# Fitting an antibody Fv to a bacterial four-helix bundle

The surface covered by this antibody Fv lies on a helical stretch near the C-terminus of its target, a bacterial four-helix bundle protein. Leucines and isoleucines share this surface with polar and charged side chains.

Target: MRSATSIGANANEASAAQTKKDFIAKMAISSKEARETHYWLRLLQKSQLVPLDYNDYILQIEELIRIITAIVKTSQNNLKR

Starting design: VH: QVQLQESGPGLVKPSETLSLTCTVSGFTDIFDIDHWVRQAPGKGLEWLGVILSNGGTLYNTPFTSRLTISVDTSKNQFSLKLSSVTAADTAVYYCARSGFGYFDHWGQGTLVTVSS VL: EIVLTQSPDFQSVTPKEKVTITCRASQSVSSILHWYQQKPDQSPKLLIKHRSTLQSGIPSRFSGSGSGTDFTLTINSLEAEDAATYYCQQSGGLPYTFGQGTKLEIK

Co-folded model of the target and the binder:
Amino acid sequence: MRSATSIGANANEASAAQTKKDFIAKMAISSKEARETHYWLRLLQKSQLVPLDYNDYILQIEELIRIITAIVKTSQNNLKR
Amino acid sequence: QVQLQESGPGLVKPSETLSLTCTVSGFTDIFDIDHWVRQAPGKGLEWLGVILSNGGTLYNTPFTSRLTISVDTSKNQFSLKLSSVTAADTAVYYCARSGFGYFDHWGQGTLVTVSS
Amino acid sequence: EIVLTQSPDFQSVTPKEKVTITCRASQSVSSILHWYQQKPDQSPKLLIKHRSTLQSGIPSRFSGSGSGTDFTLTINSLEAEDAATYYCQQSGGLPYTFGQGTKLEIK
Repeated sequence: MRSATSIGANANEASAAQTKKDFIAKMAISSKEARETHYWLRLLQKSQLVPLDYNDYILQIEELIRIITAIVKTSQNNLKR
Repeated sequence: QVQLQESGPGLVKPSETLSLTCTVSGFTDIFDIDHWVRQAPGKGLEWLGVILSNGGTLYNTPFTSRLTISVDTSKNQFSLKLSSVTAADTAVYYCARSGFGYFDHWGQGTLVTVSS
Repeated sequence: EIVLTQSPDFQSVTPKEKVTITCRASQSVSSILHWYQQKPDQSPKLLIKHRSTLQSGIPSRFSGSGSGTDFTLTINSLEAEDAATYYCQQSGGLPYTFGQGTKLEIK
């Protein structure tokens, strides 16, 4: 049997890791949605099904994807430590 | 068309927490990419971190242990808390928005002085 | 972290002359490099985005060029109102970083 101190430390570490895993899962969903949005914007730009200038929307989604990617990578690296 | 305005105390004691709020007015959408940037007197600009409307954050490396950025979408606000401040944290603090990697919207800036 | 180094730190310039400010990145920023003007007691103002695209409302005497790690802001025929501090900023990598600034004064 682990000591009371060890049990408390392990439970605290598991809780912290579970919180980080939940955060990463939510950010991965956001990354998927952003990449799907990027795909659809590029498709709409090529097809002109709705005749708009999509360049600014595409630049915005690309910046968002860069930021989300960095957030996920940083969070994943913190989990491996 | 989008306007940002910093608010909060201009004087903070050493070792305490600096707390600021940025209020956003005008058009707001789901691609709100909001930042805090600071500038020590007579010095250059320093990027502190970014927050997305879903609450995702990334902090500049020196600040990861002291900085918390949060968002309240119901009030169109995002905030900064910097703990354990020293005189080195005296600066003008700007909130800013980027949509394309550059900051096309800035608040007017608020000076925060860390002093006894 | 990508370090941006500007040159010169300070320059005193006669009106109507051409001014060149350089920004060197410690690693490639894929031309995602922007320029700002800041006057005393004011927020920074965007001048040039993505290396060379002039922001709406900025006079055409301002231009940007470069690629990879070496970037240049040029002011053709300097005006008195151009006295300010100029900063480069990169968003090719996170964290975003700024150059240390170049202060221009008018003789």

HC and LC denote the binder's heavy and light chains, each numbered sequentially rather than by an antibody convention. All structures and changes in binding are computed predictions, not laboratory measurements. Each trial makes one or two swaps in the running best, which is initially the starting design.

## The heavy-chain loops

Trial 1 tests HC N54S and G99T on the target: a probable impairment of predicted binding. HC Asn54 in CDR-H2 starts out hydrogen-bonded to target Ser30, while HC Gly99 in CDR-H3 grazes target Gln60 and Glu63. A shorter serine might not reach the same partner, but the variant cannot be placed reliably, and neither swap can be blamed alone.

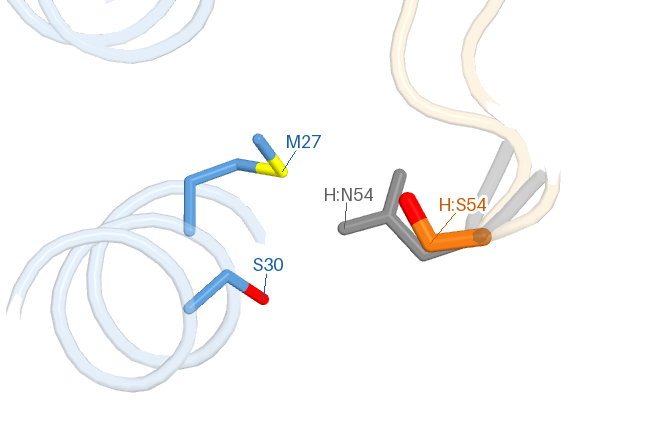
HC N54S is overlaid on the earlier pose near target Met27 and Ser30, with the old side chain gray, the new one orange and target residues blue. Dashes in these pictures mark polar contacts in a single prediction; the text counts only contacts that most of the models share.

In trial 2, the predicted affinity conferred by HC L58G and F100L trails that of the running best. HC Leu58 ordinarily rests against target Ala70 and Thr74, and HC Phe100 against target Asp56, Leu59 and Gln60. Removing nonpolar surface at both ends of the site may be the cause, although no dependable pose confirms it.

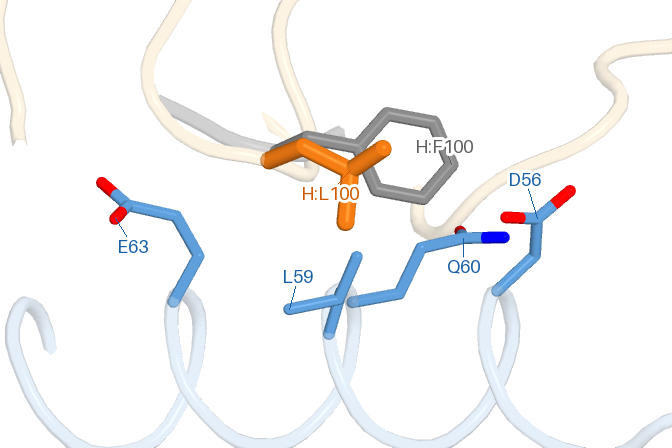
HC F100L is overlaid on the earlier pose beside target Asp56, Leu59, Gln60 and Glu63.

Trial 3 tries HC L52I and G56V; modelled binding drops sharply. In the running best, HC Leu52 meets a hydrophobic patch formed by target Leu64, Ile67 and Ile71, and HC Gly56 skims target Phe23, Met27 and Ile71. The β-branched replacements may crowd CDR-H2, but the variant's placement is uncertain.

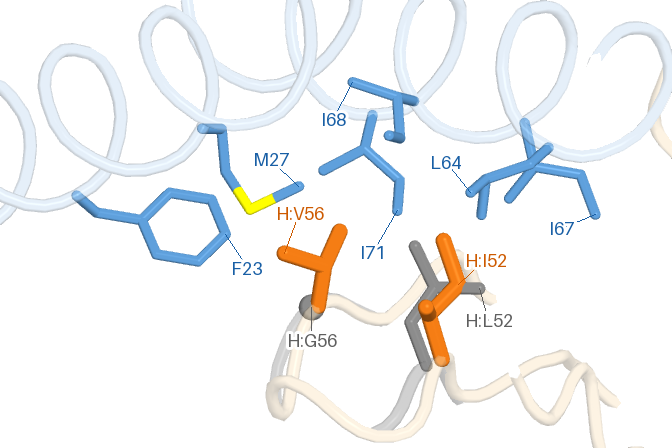
HC L52I and G56V are set on the earlier pose among target Phe23, Met27, Leu64, Ile67, Ile68 and Ile71.

Should the binder carry HC F31A, as in trial 4, its affinity is expected to hold about steady. The CDR-H1 phenylalanine lies against target Ile61 and Leu64, whereas alanine only brushes target Gln60. HC Ile33 also loses its packing against target Leu64. The ring appears dispensable despite its contacts, but without a gain the swap is not kept.

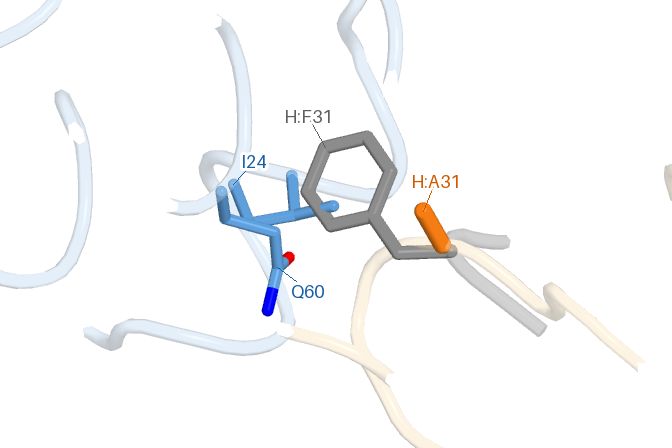
HC F31A appears near target Ile24 and Gln60, with the old binder superposed on the new pose.

Trial 5 tests HC I33W on the target: a probable large impairment of modelled binding. HC Ile33 sits against target Leu64 and Ile67, and the variant has no trustworthy pose. A reasonable inference is that the bulky indole does not fit against this patch.

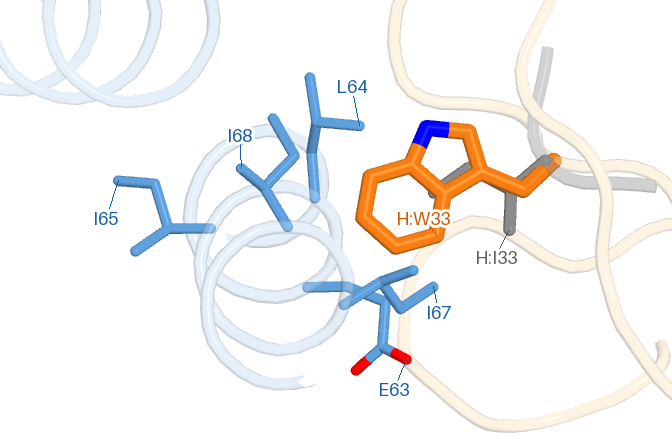
HC I33W is placed on the earlier pose near target Glu63, Leu64, Ile65, Ile67 and Ile68.

In trial 6, the computed affinity conferred by HC G99N exceeds that of the running best. Asparagine, like glycine, makes only glancing contact with target Gln60 and Glu63, so these contacts do not explain the gain. Replacing a flexible glycine may steady CDR-H3. This variant becomes the running best.

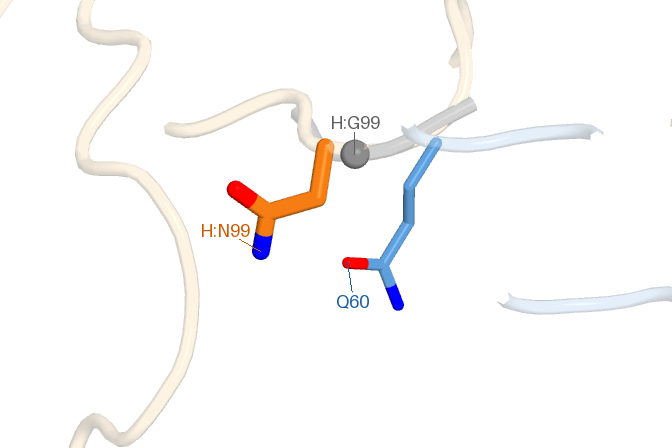
HC G99N is shown beside target Gln60.

Trial 7 tries HC N54G; binding drops, according to the model. HC Asn54 now only grazes target Met27, and glycine makes no lasting contact, although LC Tyr96 gains packing against target Glu63. So little contact is lost that added flexibility in CDR-H2 may be the better explanation.

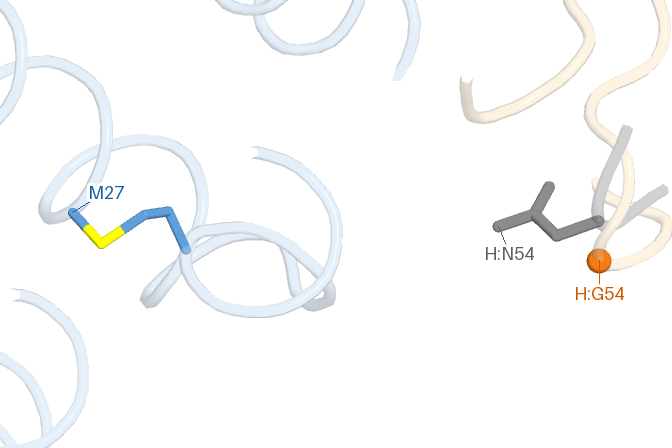
HC N54G is shown beside target Met27.

## Where CDR-H3 meets the light chain

Should the binder carry HC F100N and LC Y96W, as in trial 8, its affinity is predicted to fall steeply. The swaps remove both the ring covering target Asp56, Leu59 and Gln60 and the CDR-L3 hydroxyl available to bond with target Glu63. Either loss could matter, and the new contacts cannot be reliably assigned.

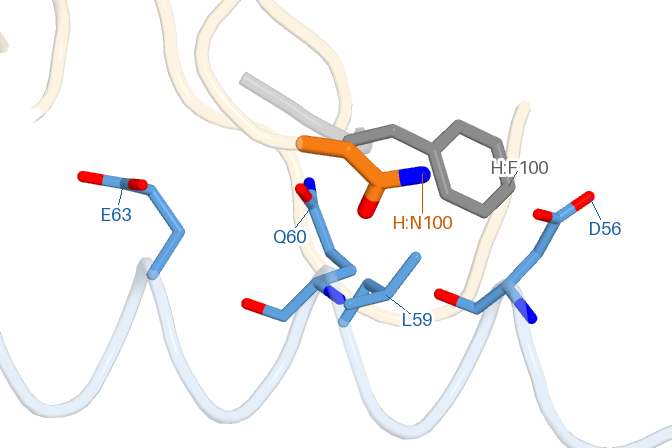
HC F100N is shown with target Asp56, Leu59, Gln60 and Glu63.

Trial 9 tests LC H50Y and S91Q on the target: a probable improvement in predicted binding. In CDR-L2, tyrosine settles against target Leu59, which histidine scarcely reaches. In CDR-L3, a backbone hydrogen bond between LC Gln91 and target Arg66 replaces serine's faint contacts with target Glu63 and Arg66.

Target Glu63 also gains hydrogen bonds from HC Ser98 and the HC Gly101 backbone, plus packing from HC Ile33, while losing its bond to LC Tyr96. HC Phe100 releases target Leu59. Better coverage of that leucine and more donors for the carboxylate could both contribute, and both swaps are carried forward.

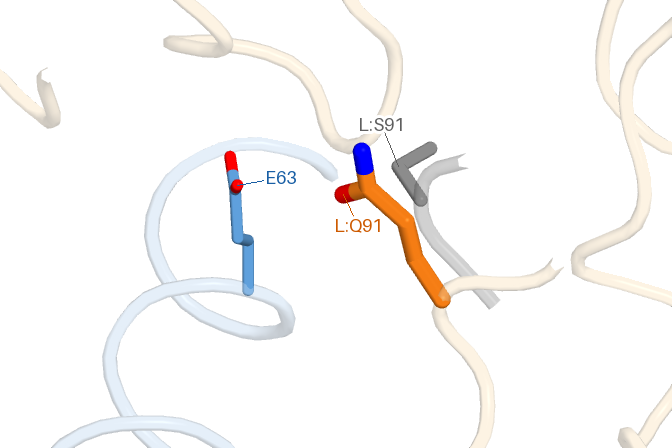
LC S91Q is shown beside target Glu63.

In trial 10, the predicted affinity conferred by HC F100A and LC Q91S exceeds that of the running best. HC Phe100 leans on target Asp56 and Gln60, whereas alanine fits against target Leu59 and Gln60 and bonds through its backbone to target Glu63. The restored LC Ser91 keeps the backbone bond with target Arg66, which therefore does not require glutamine.

Nearby, HC Asn99 gains a hydrogen bond to target Gln60, LC Tyr96 regains its bond to target Glu63, and LC Leu94 meets target Arg66, though HC Leu58 leaves target Thr74. Smaller side chains may let the loops seat more closely. The pair enters the running best.

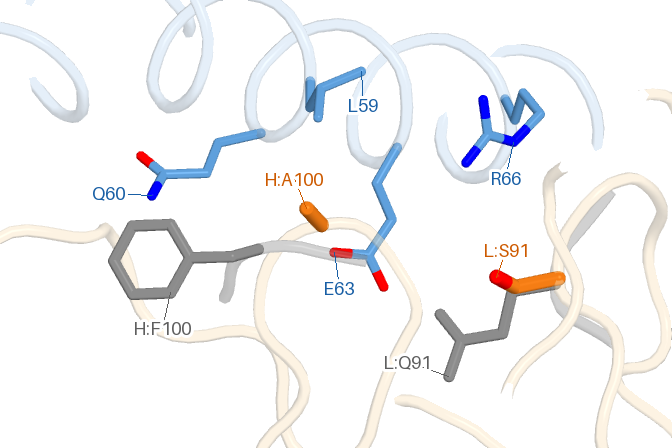
HC F100A and LC Q91S appear with target Leu59, Gln60, Glu63 and Arg66, with the old binder superposed on the new pose.

## CDR-H1 and the neighbouring loops

Trial 11 tries HC D29S and LC G92S; modelled binding holds about steady. The HC swap gives up a faint contact with target Tyr57, while LC position 92 grazes target Arg66 with either residue. HC Leu58 recovers target Thr74, but both swapped positions seem peripheral, and the running best stands.

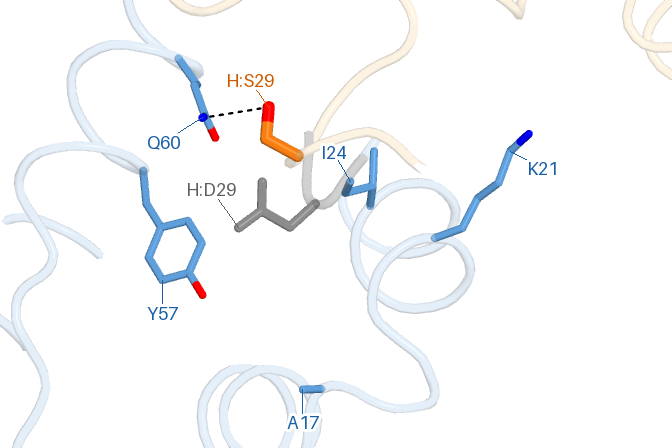
HC D29S is shown with target Ala17, Lys21, Ile24, Tyr57 and Gln60.

Should the binder carry HC I33S, as in trial 12, its affinity is expected to fall. Isoleucine spans target Glu63, Leu64 and Ile67, while serine hardly reaches the last of these. HC Val50 also loses target Ile67, and HC Ser98 loses its bond to target Glu63. Rearranged packing around target Ala4 and Gln60 apparently fails to compensate. Together with the tryptophan result, this suggests a need for a medium-sized hydrophobic side chain.

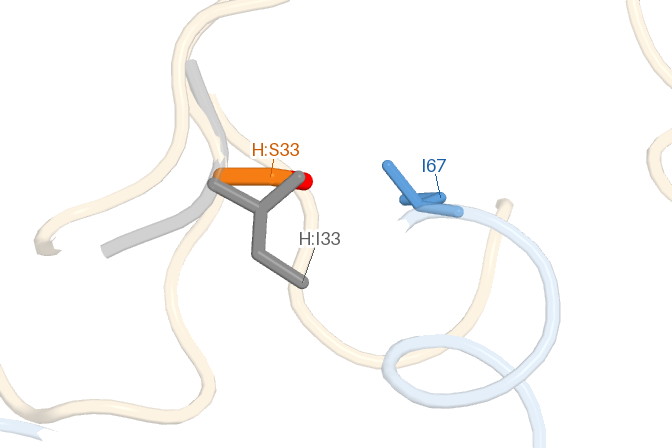
HC I33S appears beside target Ile67, with the old binder aligned to the new pose.

Trial 13 tests HC F31V on the target: a probable wash for predicted binding. Valine preserves the packing against target Leu64 and adds target Ile7. As with alanine, losing the ring seems to cost little, and the running best is unchanged.

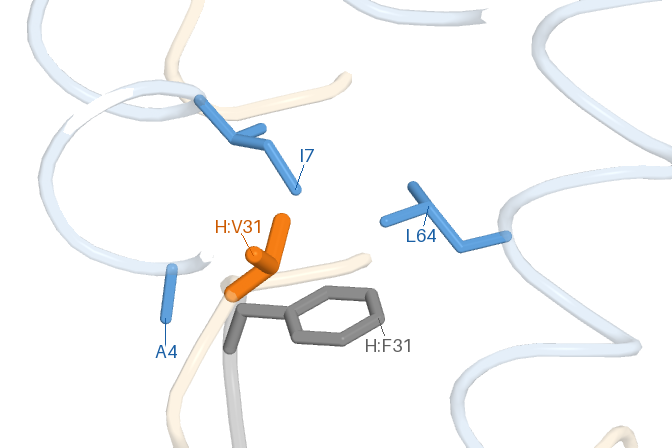
HC F31V appears near target Ala4, Ile7 and Leu64, with the old binder aligned to the new pose.

In trial 14, the computed affinity conferred by HC L52G and G101Y trails far behind that of the running best. One swap strips away the side chain covering target Leu64, Ile67 and Ile71. The other adds a large ring where the backbone bonds to target Glu63. A cavity, a clash or both are plausible, but there is no reliable pose to distinguish them.

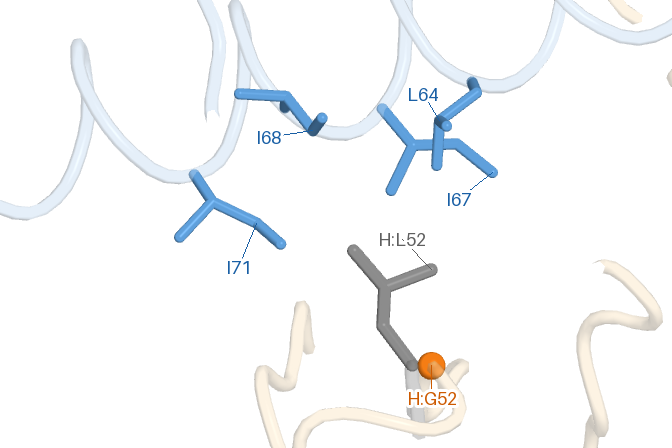
HC L52G is overlaid on the earlier pose beside target Leu64, Ile67, Ile68 and Ile71.

Trial 15 tries HC D32E and L52D; binding drops greatly in the model. HC position 32 makes no persistent contact before or after. HC Asp52 retains target Ile71 but lacks leucine's contacts with target Leu64 and Ile67. The binder shifts, parting HC Val50 from target Ile67 and HC Ile33 from target Glu63, while HC Phe31 replaces HC Ile30 against target Gln60. A charge on the hydrophobic patch is the likelier cause, though it is not tested alone.

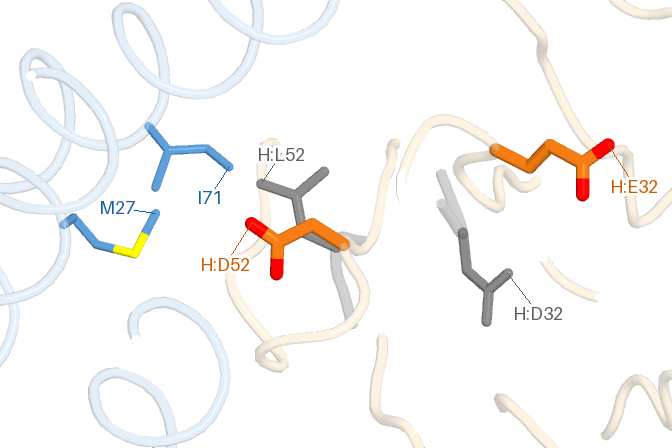
HC L52D and D32E appear with target Met27 and Ile71, with the old binder superposed on the new pose.

Should the binder carry HC I30M and N99T, as in trial 16, its affinity is predicted to stay about level. HC Ile30 rests on target Gln60, whereas methionine merely skims target Ala4. HC Thr99 packs against target Gln60 in place of asparagine's hydrogen bond, which suggests that this bond is replaceable. Neither swap is kept.

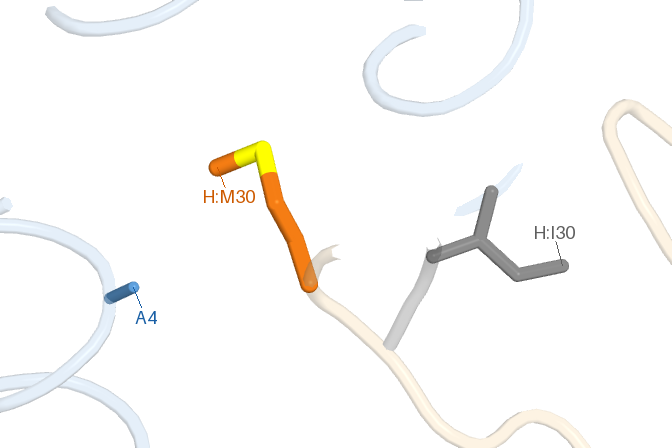
HC I30M appears near target Ala4, with the old binder aligned to the new pose.

Trial 17 tests HC D29T and D32S on the target: probably no change in modelled binding. The light contact of HC Asp29 with target Tyr57 disappears, and neither new residue steadily engages the target. HC Leu58 regains target Thr74 as HC Ile30 loses target Gln60. The two negative charges seem to contribute little, and the running best stands.

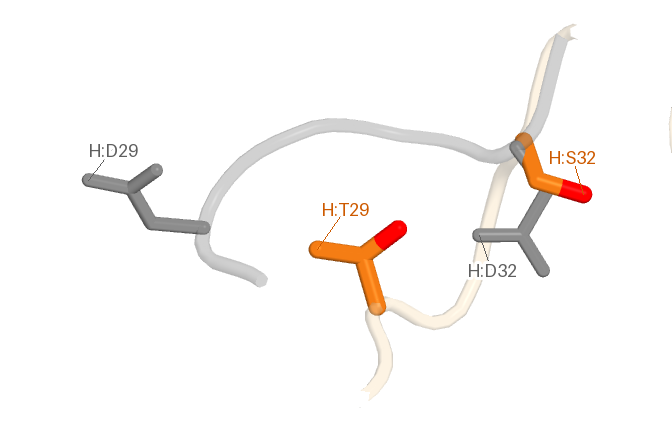
HC D29T and D32S are shown with the old binder on the new pose and no target residue near enough to draw.

In trial 18, the predicted affinity conferred by HC F31Y and A100G roughly equals that of the running best. Tyrosine lies against target Leu64 as phenylalanine does. Glycine loses alanine's packing against target Leu59 and Gln60 but keeps the backbone bond to target Glu63, which may be the more important contact. HC Asp29 and Ile30 gain packing against target Tyr57, while LC Leu94 leaves target Arg66. The pair is not adopted.

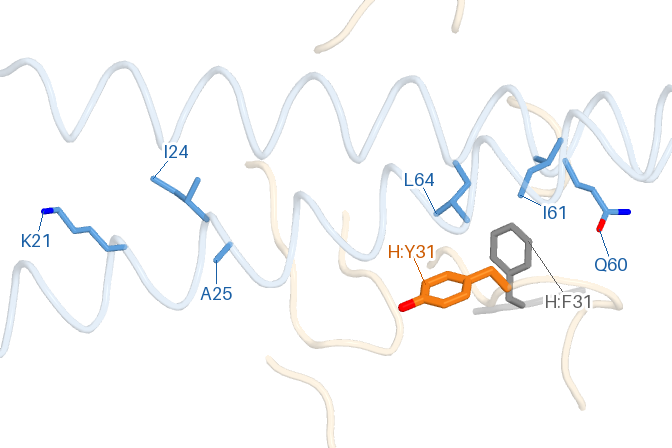
HC F31Y is shown with target Lys21, Ile24, Ala25, Gln60, Ile61 and Leu64.

## The interface as a whole

The best design overall comes from trial 10 and differs from the start by HC G99N, HC F100A and LC H50Y. Its predicted binding is far better than that of the starting design, and its interface is modelled with moderate confidence.

Final design: VH: QVQLQESGPGLVKPSETLSLTCTVSGFTDIFDIDHWVRQAPGKGLEWLGVILSNGGTLYNTPFTSRLTISVDTSKNQFSLKLSSVTAADTAVYYCARSNAGYFDHWGQGTLVTVSS VL: EIVLTQSPDFQSVTPKEKVTITCRASQSVSSILHWYQQKPDQSPKLLIKYRSTLQSGIPSRFSGSGSGTDFTLTINSLEAEDAATYYCQQSGGLPYTFGQGTKLEIK

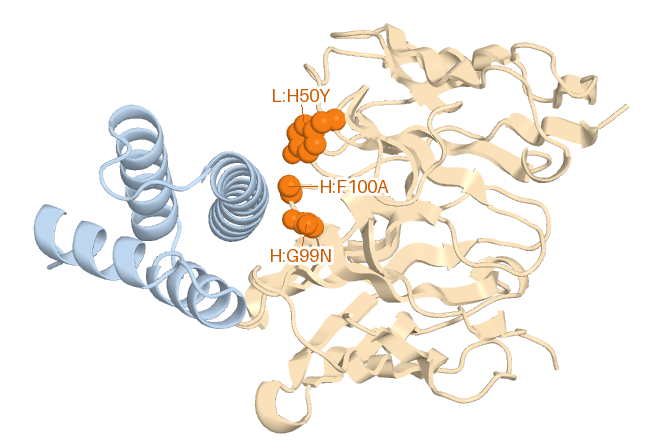
The final complex shows the target in pale blue and the binder in pale orange, with side chains that differ from the start as orange spheres.

The predictions favor aliphatic side chains over target Leu64, Ile67 and Ile71, supplied by HC Ile33 and Leu52 and flanked by HC Val50 and Leu58. Beside this patch, they favor hydrogen-bond donors around target Glu63: HC Ser98, LC Tyr96 and the backbone of HC Ala100 and Gly101. Small residues suit those last two positions, while HC position 99 does better with asparagine than glycine and appears to accept threonine. LC Tyr50 against target Leu59, and LC Ser91 and Leu94 at target Arg66, complete the preferred arrangement.

HC positions 29, 31 and 32 appear to leave room for variation. The changes to avoid are a very bulky or small polar residue at HC position 33 and glycine at HC position 54. On the less direct evidence of paired swaps, the predictions also favor keeping HC Leu52, HC Leu58 and LC Tyr96, and avoiding bulk at HC position 101.